Designing a minibinder against a Frankia canadensis DUF3846 protein

The target, a DUF3846 domain-containing protein or one domain of it: MSALLTAVLIPAQPHQPVAALTLDVAELPLLWAEVGGPVDRVTLLEPAGTLFTNAWASRFGLGANMRATVLAAAANPVWRGGTILGDAVLLGAAHGGVETSADPAYREVLLTSAGRFGMEVRTPTGKEVRGVLPPLMWSDPFAAYADGLRLVRGHPLYAVRIRPLG

The starting binder, 79 residues long: MDEEILALFDDEDISDLELLEAVFDRAAEDDEKGAALAKEVFAAVSPLLKAYMASGRDPRLRRRFRRTFRDGFREHFLN

Here is the predicted structure of the unmutated complex.
Amino acid sequence: MSALLTAVLIPAQPHQPVAALTLDVAELPLLWAEVGGPVDRVTLLEPAGTLFTNAWASRFGLGANMRATVLAAAANPVWRGGTILGDAVLLGAAHGGVETSADPAYREVLLTSAGRFGMEVRTPTGKEVRGVLPPLMWSDPFAAYADGLRLVRGHPLYAVRIRPLG
Amino acid sequence: MDEEILALFDDEDISDLELLEAVFDRAAEDDEKGAALAKEVFAAVSPLLKAYMASGRDPRLRRRFRRTFRDGFREHFLN
Repeated sequence: MSALLTAVLIPAQPHQPVAALTLDVAELPLLWAEVGGPVDRVTLLEPAGTLFTNAWASRFGLGANMRATVLAAAANPVWRGGTILGDAVLLGAAHGGVETSADPAYREVLLTSAGRFGMEVRTPTGKEVRGVLPPLMWSDPFAAYADGLRLVRGHPLYAVRIRPLG
Repeated sequence: MDEEILALFDDEDISDLELLEAVFDRAAEDDEKGAALAKEVFAAVSPLLKAYMASGRDPRLRRRFRRTFRDGFREHFLN
């Protein structure tokens, strides 16, 4: 049997729920069908991952995907300032050119419909920044990402992780 | 050149990803034809590609997806 990958679909329209997507490694053309054209990649650093988008999204006038945008900005400070257009599909970091499943840290946050979430702020080397964690909880991980990005405005290389609290 | 790409749609040994890459690499060379490919042709092909993959690569669905894609490519790149 072929290796199965777990991906996370993040639709651009905010009323459409984030969903798990199961891919066989031989079904990678499905990524093209999901994003509506040739794929482009945004690297995520913290946690590691790959966000697949439509390489022709601007040419086609696709709408902004604010959920994917705040996630990418949080997980990759170097990318921060960009905007993701159209539907996005999250996978893990590729190993030797071979795609991998989305990191459990992403899946446990993004695929939980009624959770409670906390925030971690991380330096470029992956160390947790202590003393910036108020006792706040979020019910929406994307609101948490957006608030985290505001918290780190003075530290443009700090990453934001969101984690489940229970 | 475009006739060579057209022949790929009927090549039994080319993978689906290799076919997609070849067609879209050609489409990238011409903004007008590329936009037509994506907006008109691939939008129609995407559901067929999904159905084909969901079927476990049923050969009839493979032919349907590839023939639809081929006909669209011919219309926009060879006319």

The target site combines helical residues, including Trp32, Ala33, Glu34, Arg59 and Phe60, with loop residues such as Glu27, Gly36, Pro38 and Trp56. The binder meets it mainly with its second and third helices. All structures and outcomes here are computed, with predicted complexes judged at their interface and nothing measured.

1. What happens when the binder takes Leu17→Val, Ala35→Phe, Phe42→His and Met53→Leu together? The step is predicted to impair binding. Leu17 lay against the target's Trp32, Phe42 covered its Trp32, Ala33, Gly36 and Gly37, and Met53 met its Glu27, Pro29 and Leu30. The variant cannot be placed reliably, and no single mutation can be blamed.

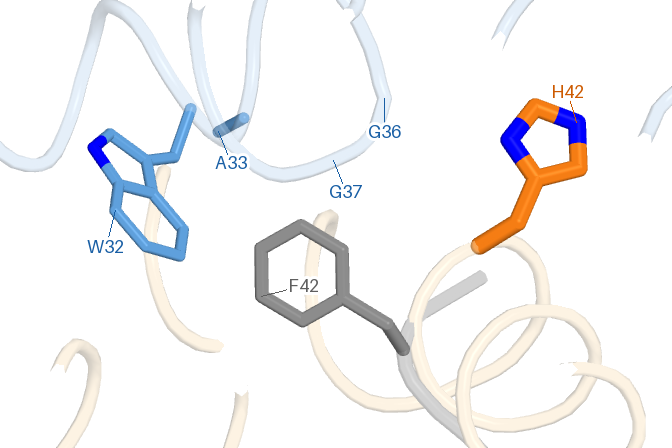
Phe42→His overlaid on the earlier pose near Trp32, Ala33, Gly36 and Gly37, with the old side chain gray, the new orange and target residues blue. Each close-up shows one of several predicted models, with close polar atoms joined by dashes; the discussion ignores those that don't recur across predictions.

2. How does Phe42→Lys fare alone? Binding is predicted to weaken. A flexible, charged chain plausibly covers the target's Trp32-to-Gly37 patch less well than a flat ring in this design, though the new pose is too uncertain to tell.

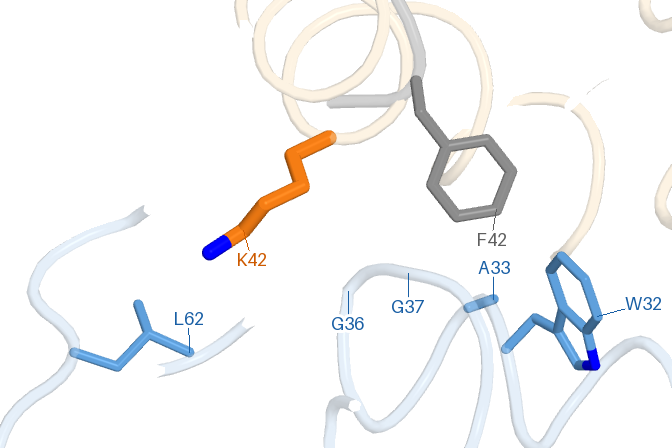
Phe42→Lys overlaid on the earlier pose, near the target's Trp32, Ala33, Gly36, Gly37 and Leu62.

3. What does Asp31→Pro do? It is predicted to impair binding. The aspartate formed a salt bridge with the target's Arg59. Proline has no charge and may also distort the third helix; no dependable pose emerges.

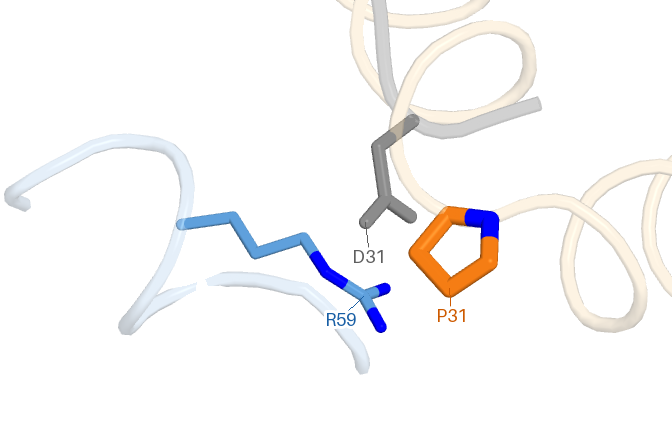
Asp31→Pro beside the target's Arg59.

4. And Leu17→Ala? Predicted binding suffers, and the binder's placement becomes uncertain. Alanine is probably too short to reach the target's Trp32 as leucine did, so the starting design remains the running best.

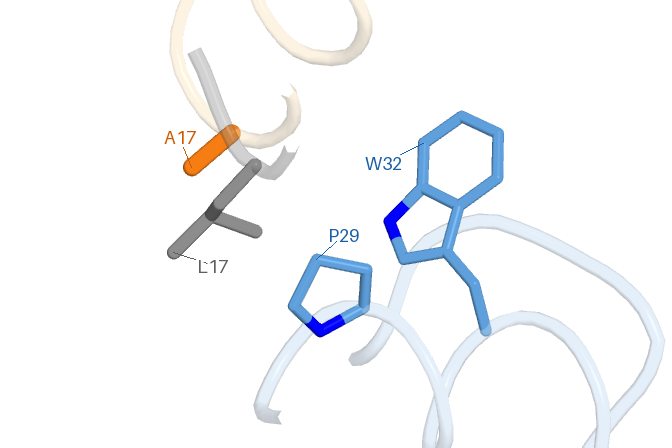
Leu17→Ala near the target's Pro29 and Trp32.

5. What comes of Ala35→Asp? This mutation is predicted to improve binding and enters the running best. Alanine only grazed the target's Phe60, whereas aspartate forms a salt bridge with its Arg59, the likely source of the gain. Other contacts shift too: the binder's Phe24 reaches the target's Phe60, and binder Phe42 leaves target Trp32.

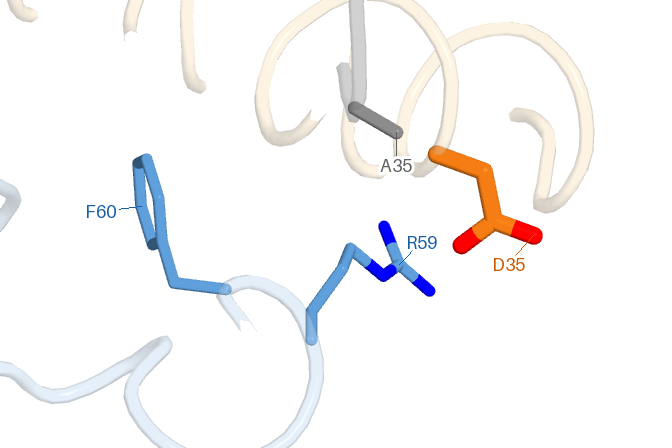
Ala35→Asp with the target's Arg59 and Phe60.

6. How do Leu20→Met, Ala38→Val, Lys50→Gly and Met53→Val fare as a set? They are predicted to impair binding severely, leaving no trustworthy pose. Glycine gives up a salt bridge to the target's Glu34, and valine may crowd its Arg59 and Phe60, where the binder's Ala38 fitted. Both residues also favor helices less, but the causes cannot be separated.

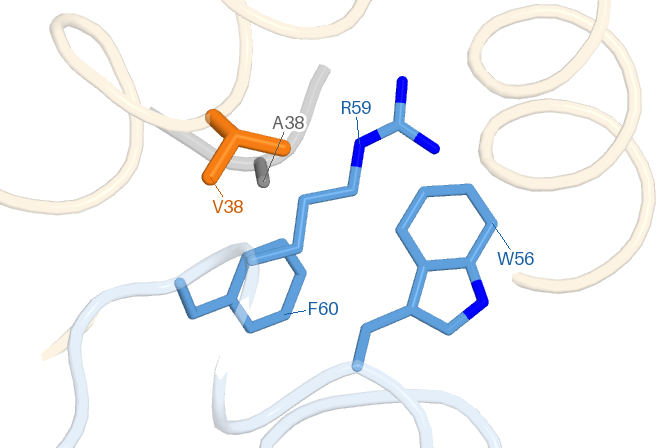
Ala38→Val near the target's Trp56, Arg59 and Phe60.

7. What about Leu20→Trp, Phe24→Leu, Leu49→Tyr and Lys50→Phe? Predicted binding falls sharply, and the pose is unresolved. The step shrinks the side chain that spanned the target's Trp32, Pro38, Trp56 and Phe60, adds bulk beside its Trp32 and Ala33, and removes the charge paired with its Glu34. Any of these could contribute.

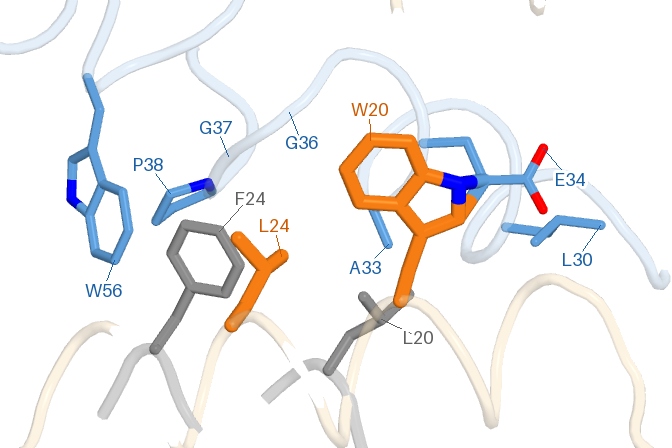
Phe24→Leu and Leu20→Trp, with target residues including Ala33, Pro38 and Trp56.

8. Where do Leu37→Phe, Val41→Tyr, Phe42→Lys and Lys50→Arg lead? Together they are predicted to improve binding, and all four are carried forward. Tyr41 reaches the target's Phe60, where valine had no lasting contact, and Lys42 lies against that residue and hydrogen-bonds to its backbone. Arg50 keeps the salt bridge to the target's Glu34 and adds a hydrogen bond to its Ala33 backbone. Phe37 loses leucine's contact with target Trp56, while binder Asp31 trades its salt bridge to target Arg59 for a backbone hydrogen bond. No one mutation earns the credit, but Lys42, unfavorable in step 2, is evidently tolerated among different neighbors.

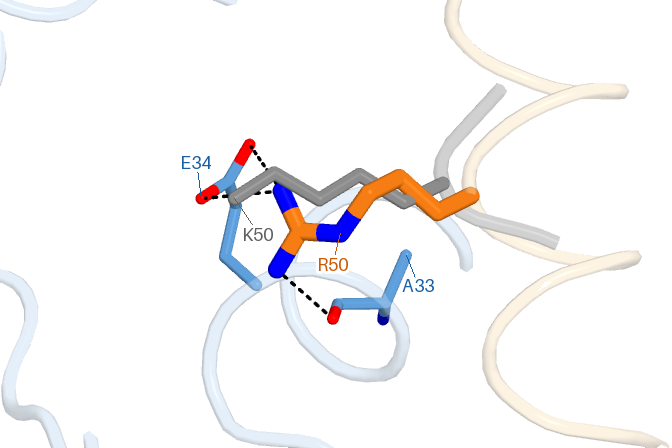
Lys50→Arg with the target's Ala33 and Glu34.

9. What follows from Phe24→Met, Ala27→Ser, Tyr41→Glu and Leu49→Val? The set is predicted to impair binding greatly, with no reliable placement. Two aromatic rings disappear, and the binder's nonpolar contacts with the target's Trp32, Trp56 and Phe60 are all disturbed at once, so individual effects are unknown.

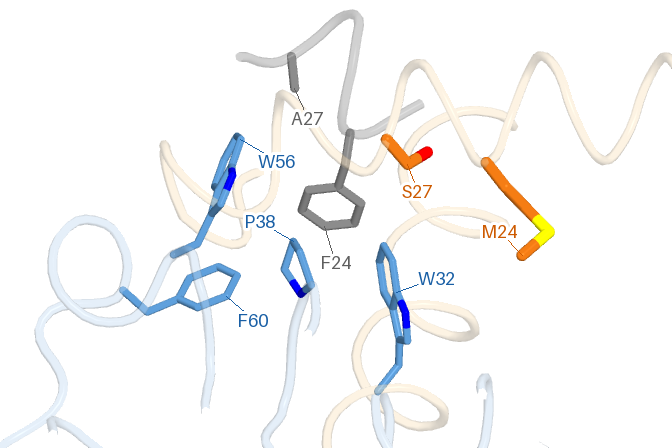
Phe24→Met and Ala27→Ser overlaid on the earlier pose, near the target's Trp32, Pro38, Trp56 and Phe60.

10. What is the effect of Leu49→Ile? Binding is predicted to be much weaker, and the pose becomes doubtful. Leucine rested on the target's Trp32 and Ala33. Isoleucine is the same size but branches nearer the backbone, which suggests that shape matters here.

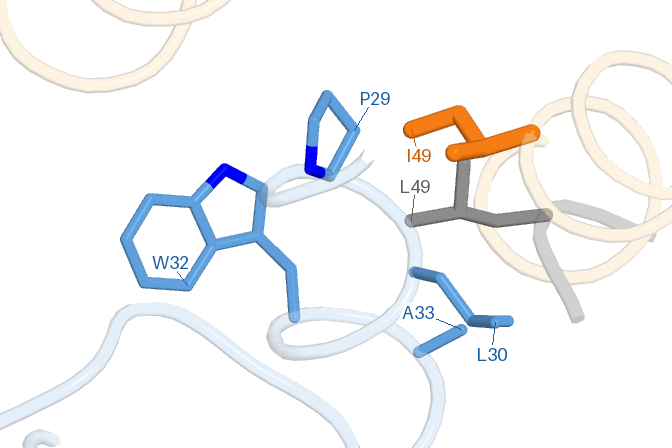
Leu49→Ile near the target's Pro29, Leu30, Trp32 and Ala33.

11. How does the design respond to Leu17→Glu? A large loss of binding is predicted. Glutamate still touches the target's Trp32 but exchanges its Leu28 for Pro29, and the binder's Arg57 loses a salt bridge with the target's Glu27. A charge against this nonpolar patch is probably costly, despite new contacts elsewhere with target Trp56 and Arg59.

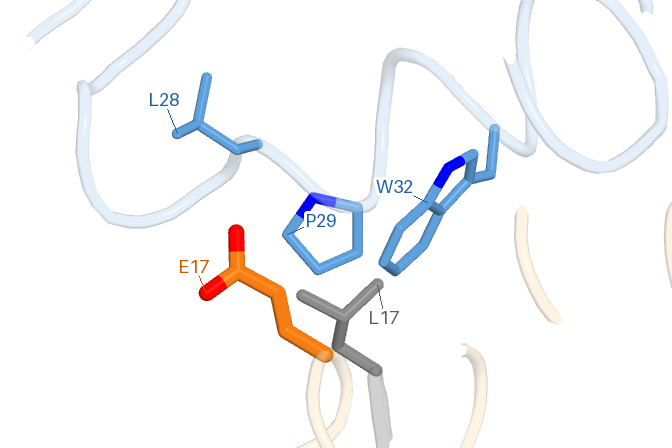
Leu17→Glu with the target's Leu28, Pro29 and Trp32.

12. And Tyr41→Arg? It is predicted to impair binding heavily, and the complex cannot be modelled with confidence. Arginine likely replaces tyrosine's ring poorly against the target's Phe60, and brings positive charge toward the region of its Arg59.

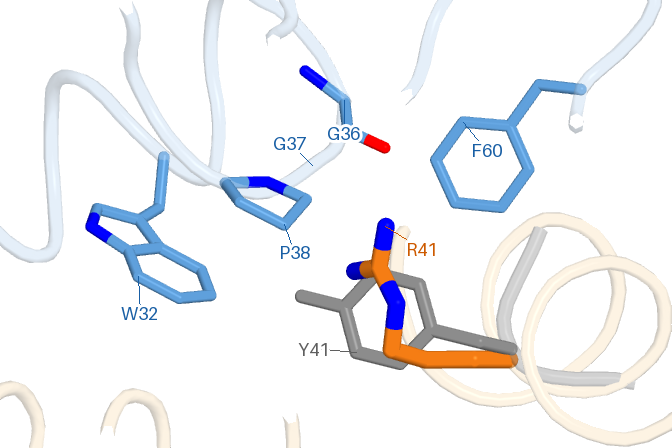
Tyr41→Arg overlaid on the earlier pose, near the target's Trp32, Gly36, Gly37, Pro38 and Phe60.

13. What does Ser46→Asn bring? Binding is predicted to improve, giving a new running best. Serine only brushed the target's Ala33 and Gly36; the longer asparagine hydrogen-bonds to the Ala33 backbone and sits against Gly36. Small target residues leave backbone accessible, which may explain why an amide suits this spot. The binder's Tyr41 also gains a hydrogen bond to target Trp32, and binder Phe24 regains target Phe60, a contact lost in step 8.

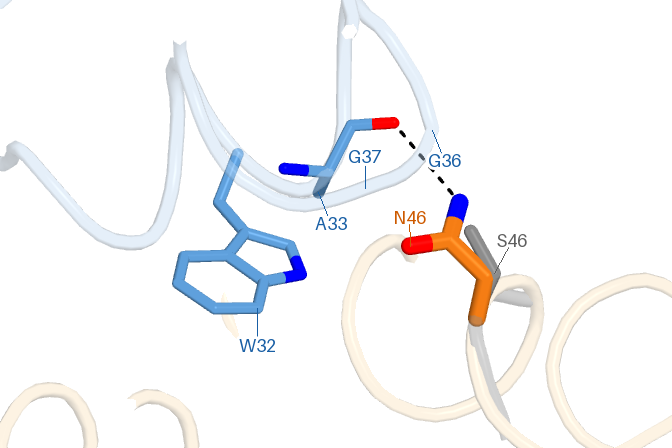
Ser46→Asn with the target's Trp32, Ala33, Gly36 and Gly37.

14. How does Arg50→His compare? It is predicted to impair binding. Histidine still touches the target's Ala33 and hydrogen-bonds to its Glu34, but the salt bridge and the bond to the Ala33 backbone vanish, as does the hydrogen bond from binder Tyr41 to target Trp32. A shorter, mostly neutral side chain apparently cannot do both of arginine's jobs.

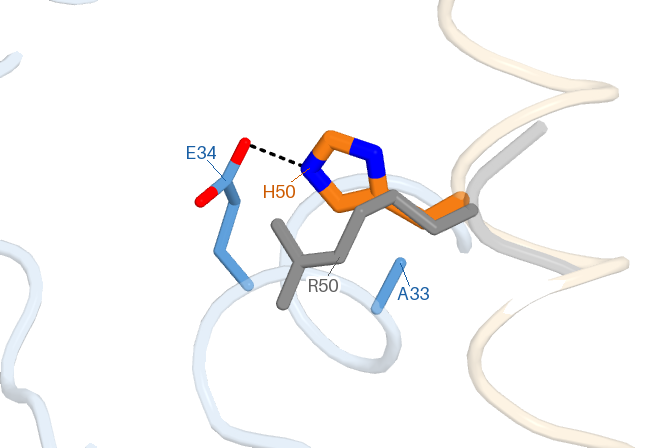
Arg50→His with the target's Ala33 and Glu34.

15. What does Leu49→Ile do with the binder's Asn46 in place? Again it is predicted to impair binding strongly. Isoleucine loses the target's Trp32 and only skims its Ala33, while the binder's Tyr41 also loses its bond to Trp32. This supports the inference that leucine's shape fits better.

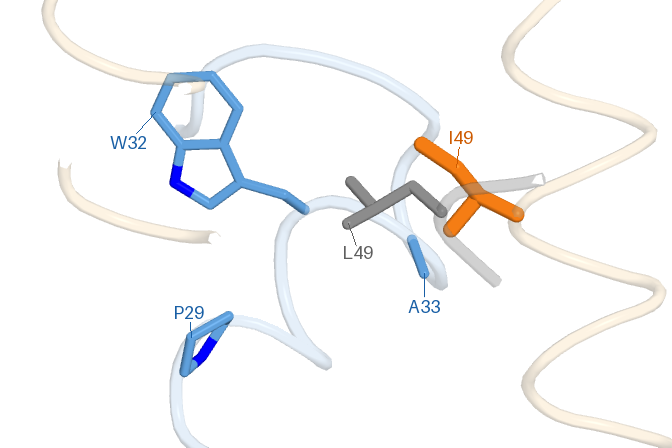
Leu49→Ile near the target's Pro29, Trp32 and Ala33.

16. What results from Phe24→Asp? Predicted binding drops steeply, with no credible pose. Phenylalanine sat among the target's Trp32, Pro38, Trp56 and Phe60, and a short, charged side chain would probably leave that nonpolar cluster unfilled.

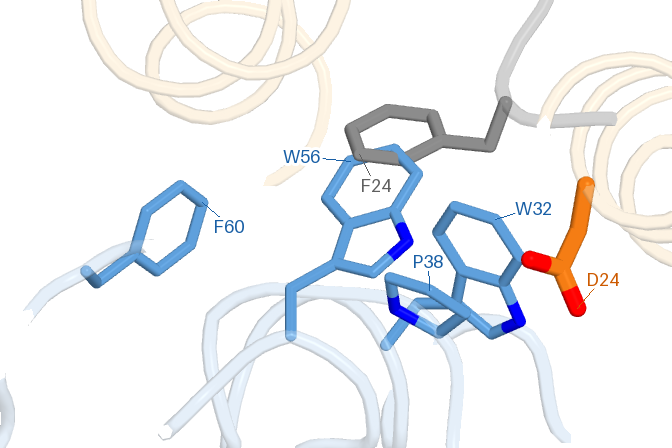
Phe24→Asp among the target's Trp32, Pro38, Trp56 and Phe60.

The best design overall is that of step 13, carrying Ala35→Asp, Leu37→Phe, Val41→Tyr, Phe42→Lys, Ser46→Asn and Lys50→Arg. It has a confidently modelled interface and is predicted to bind far better than the start.

Its sequence: MDEEILALFDDEDISDLELLEAVFDRAAEDDEKGDAFAKEYKAAVNPLLRAYMASGRDPRLRRRFRRTFRDGFREHFLN

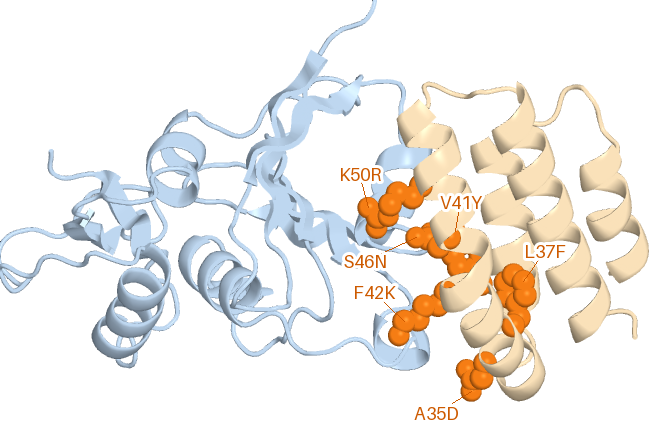
The whole final complex, with the target pale blue, the binder pale orange and side chains that differ from the start as orange spheres.

For this target, the predictions favor a nonpolar core around its Trp32, Trp56 and Phe60. The binder supplies phenylalanine at 24, tyrosine at 41 and leucines at 17 and 49. Its Leu20, Ala27, Ala38 and Met53 add contacts, though they were never varied alone.

Around that core, the predictions favor matched polar groups on the binder: aspartate at 35 for the target's Arg59, asparagine at 46 for its Ala33 backbone, and arginine at 50 for both that backbone and its Glu34. The binder's Asp31 and Arg57 engage target Arg59 and Glu27, while lysine at 42 reaches the target's Phe60 backbone but appears to depend on its surroundings.

The changes to avoid in the binder, by these predictions, are charges at 17, 24 or 41, alanine at 17, proline at 31, isoleucine at 49 and histidine at 50.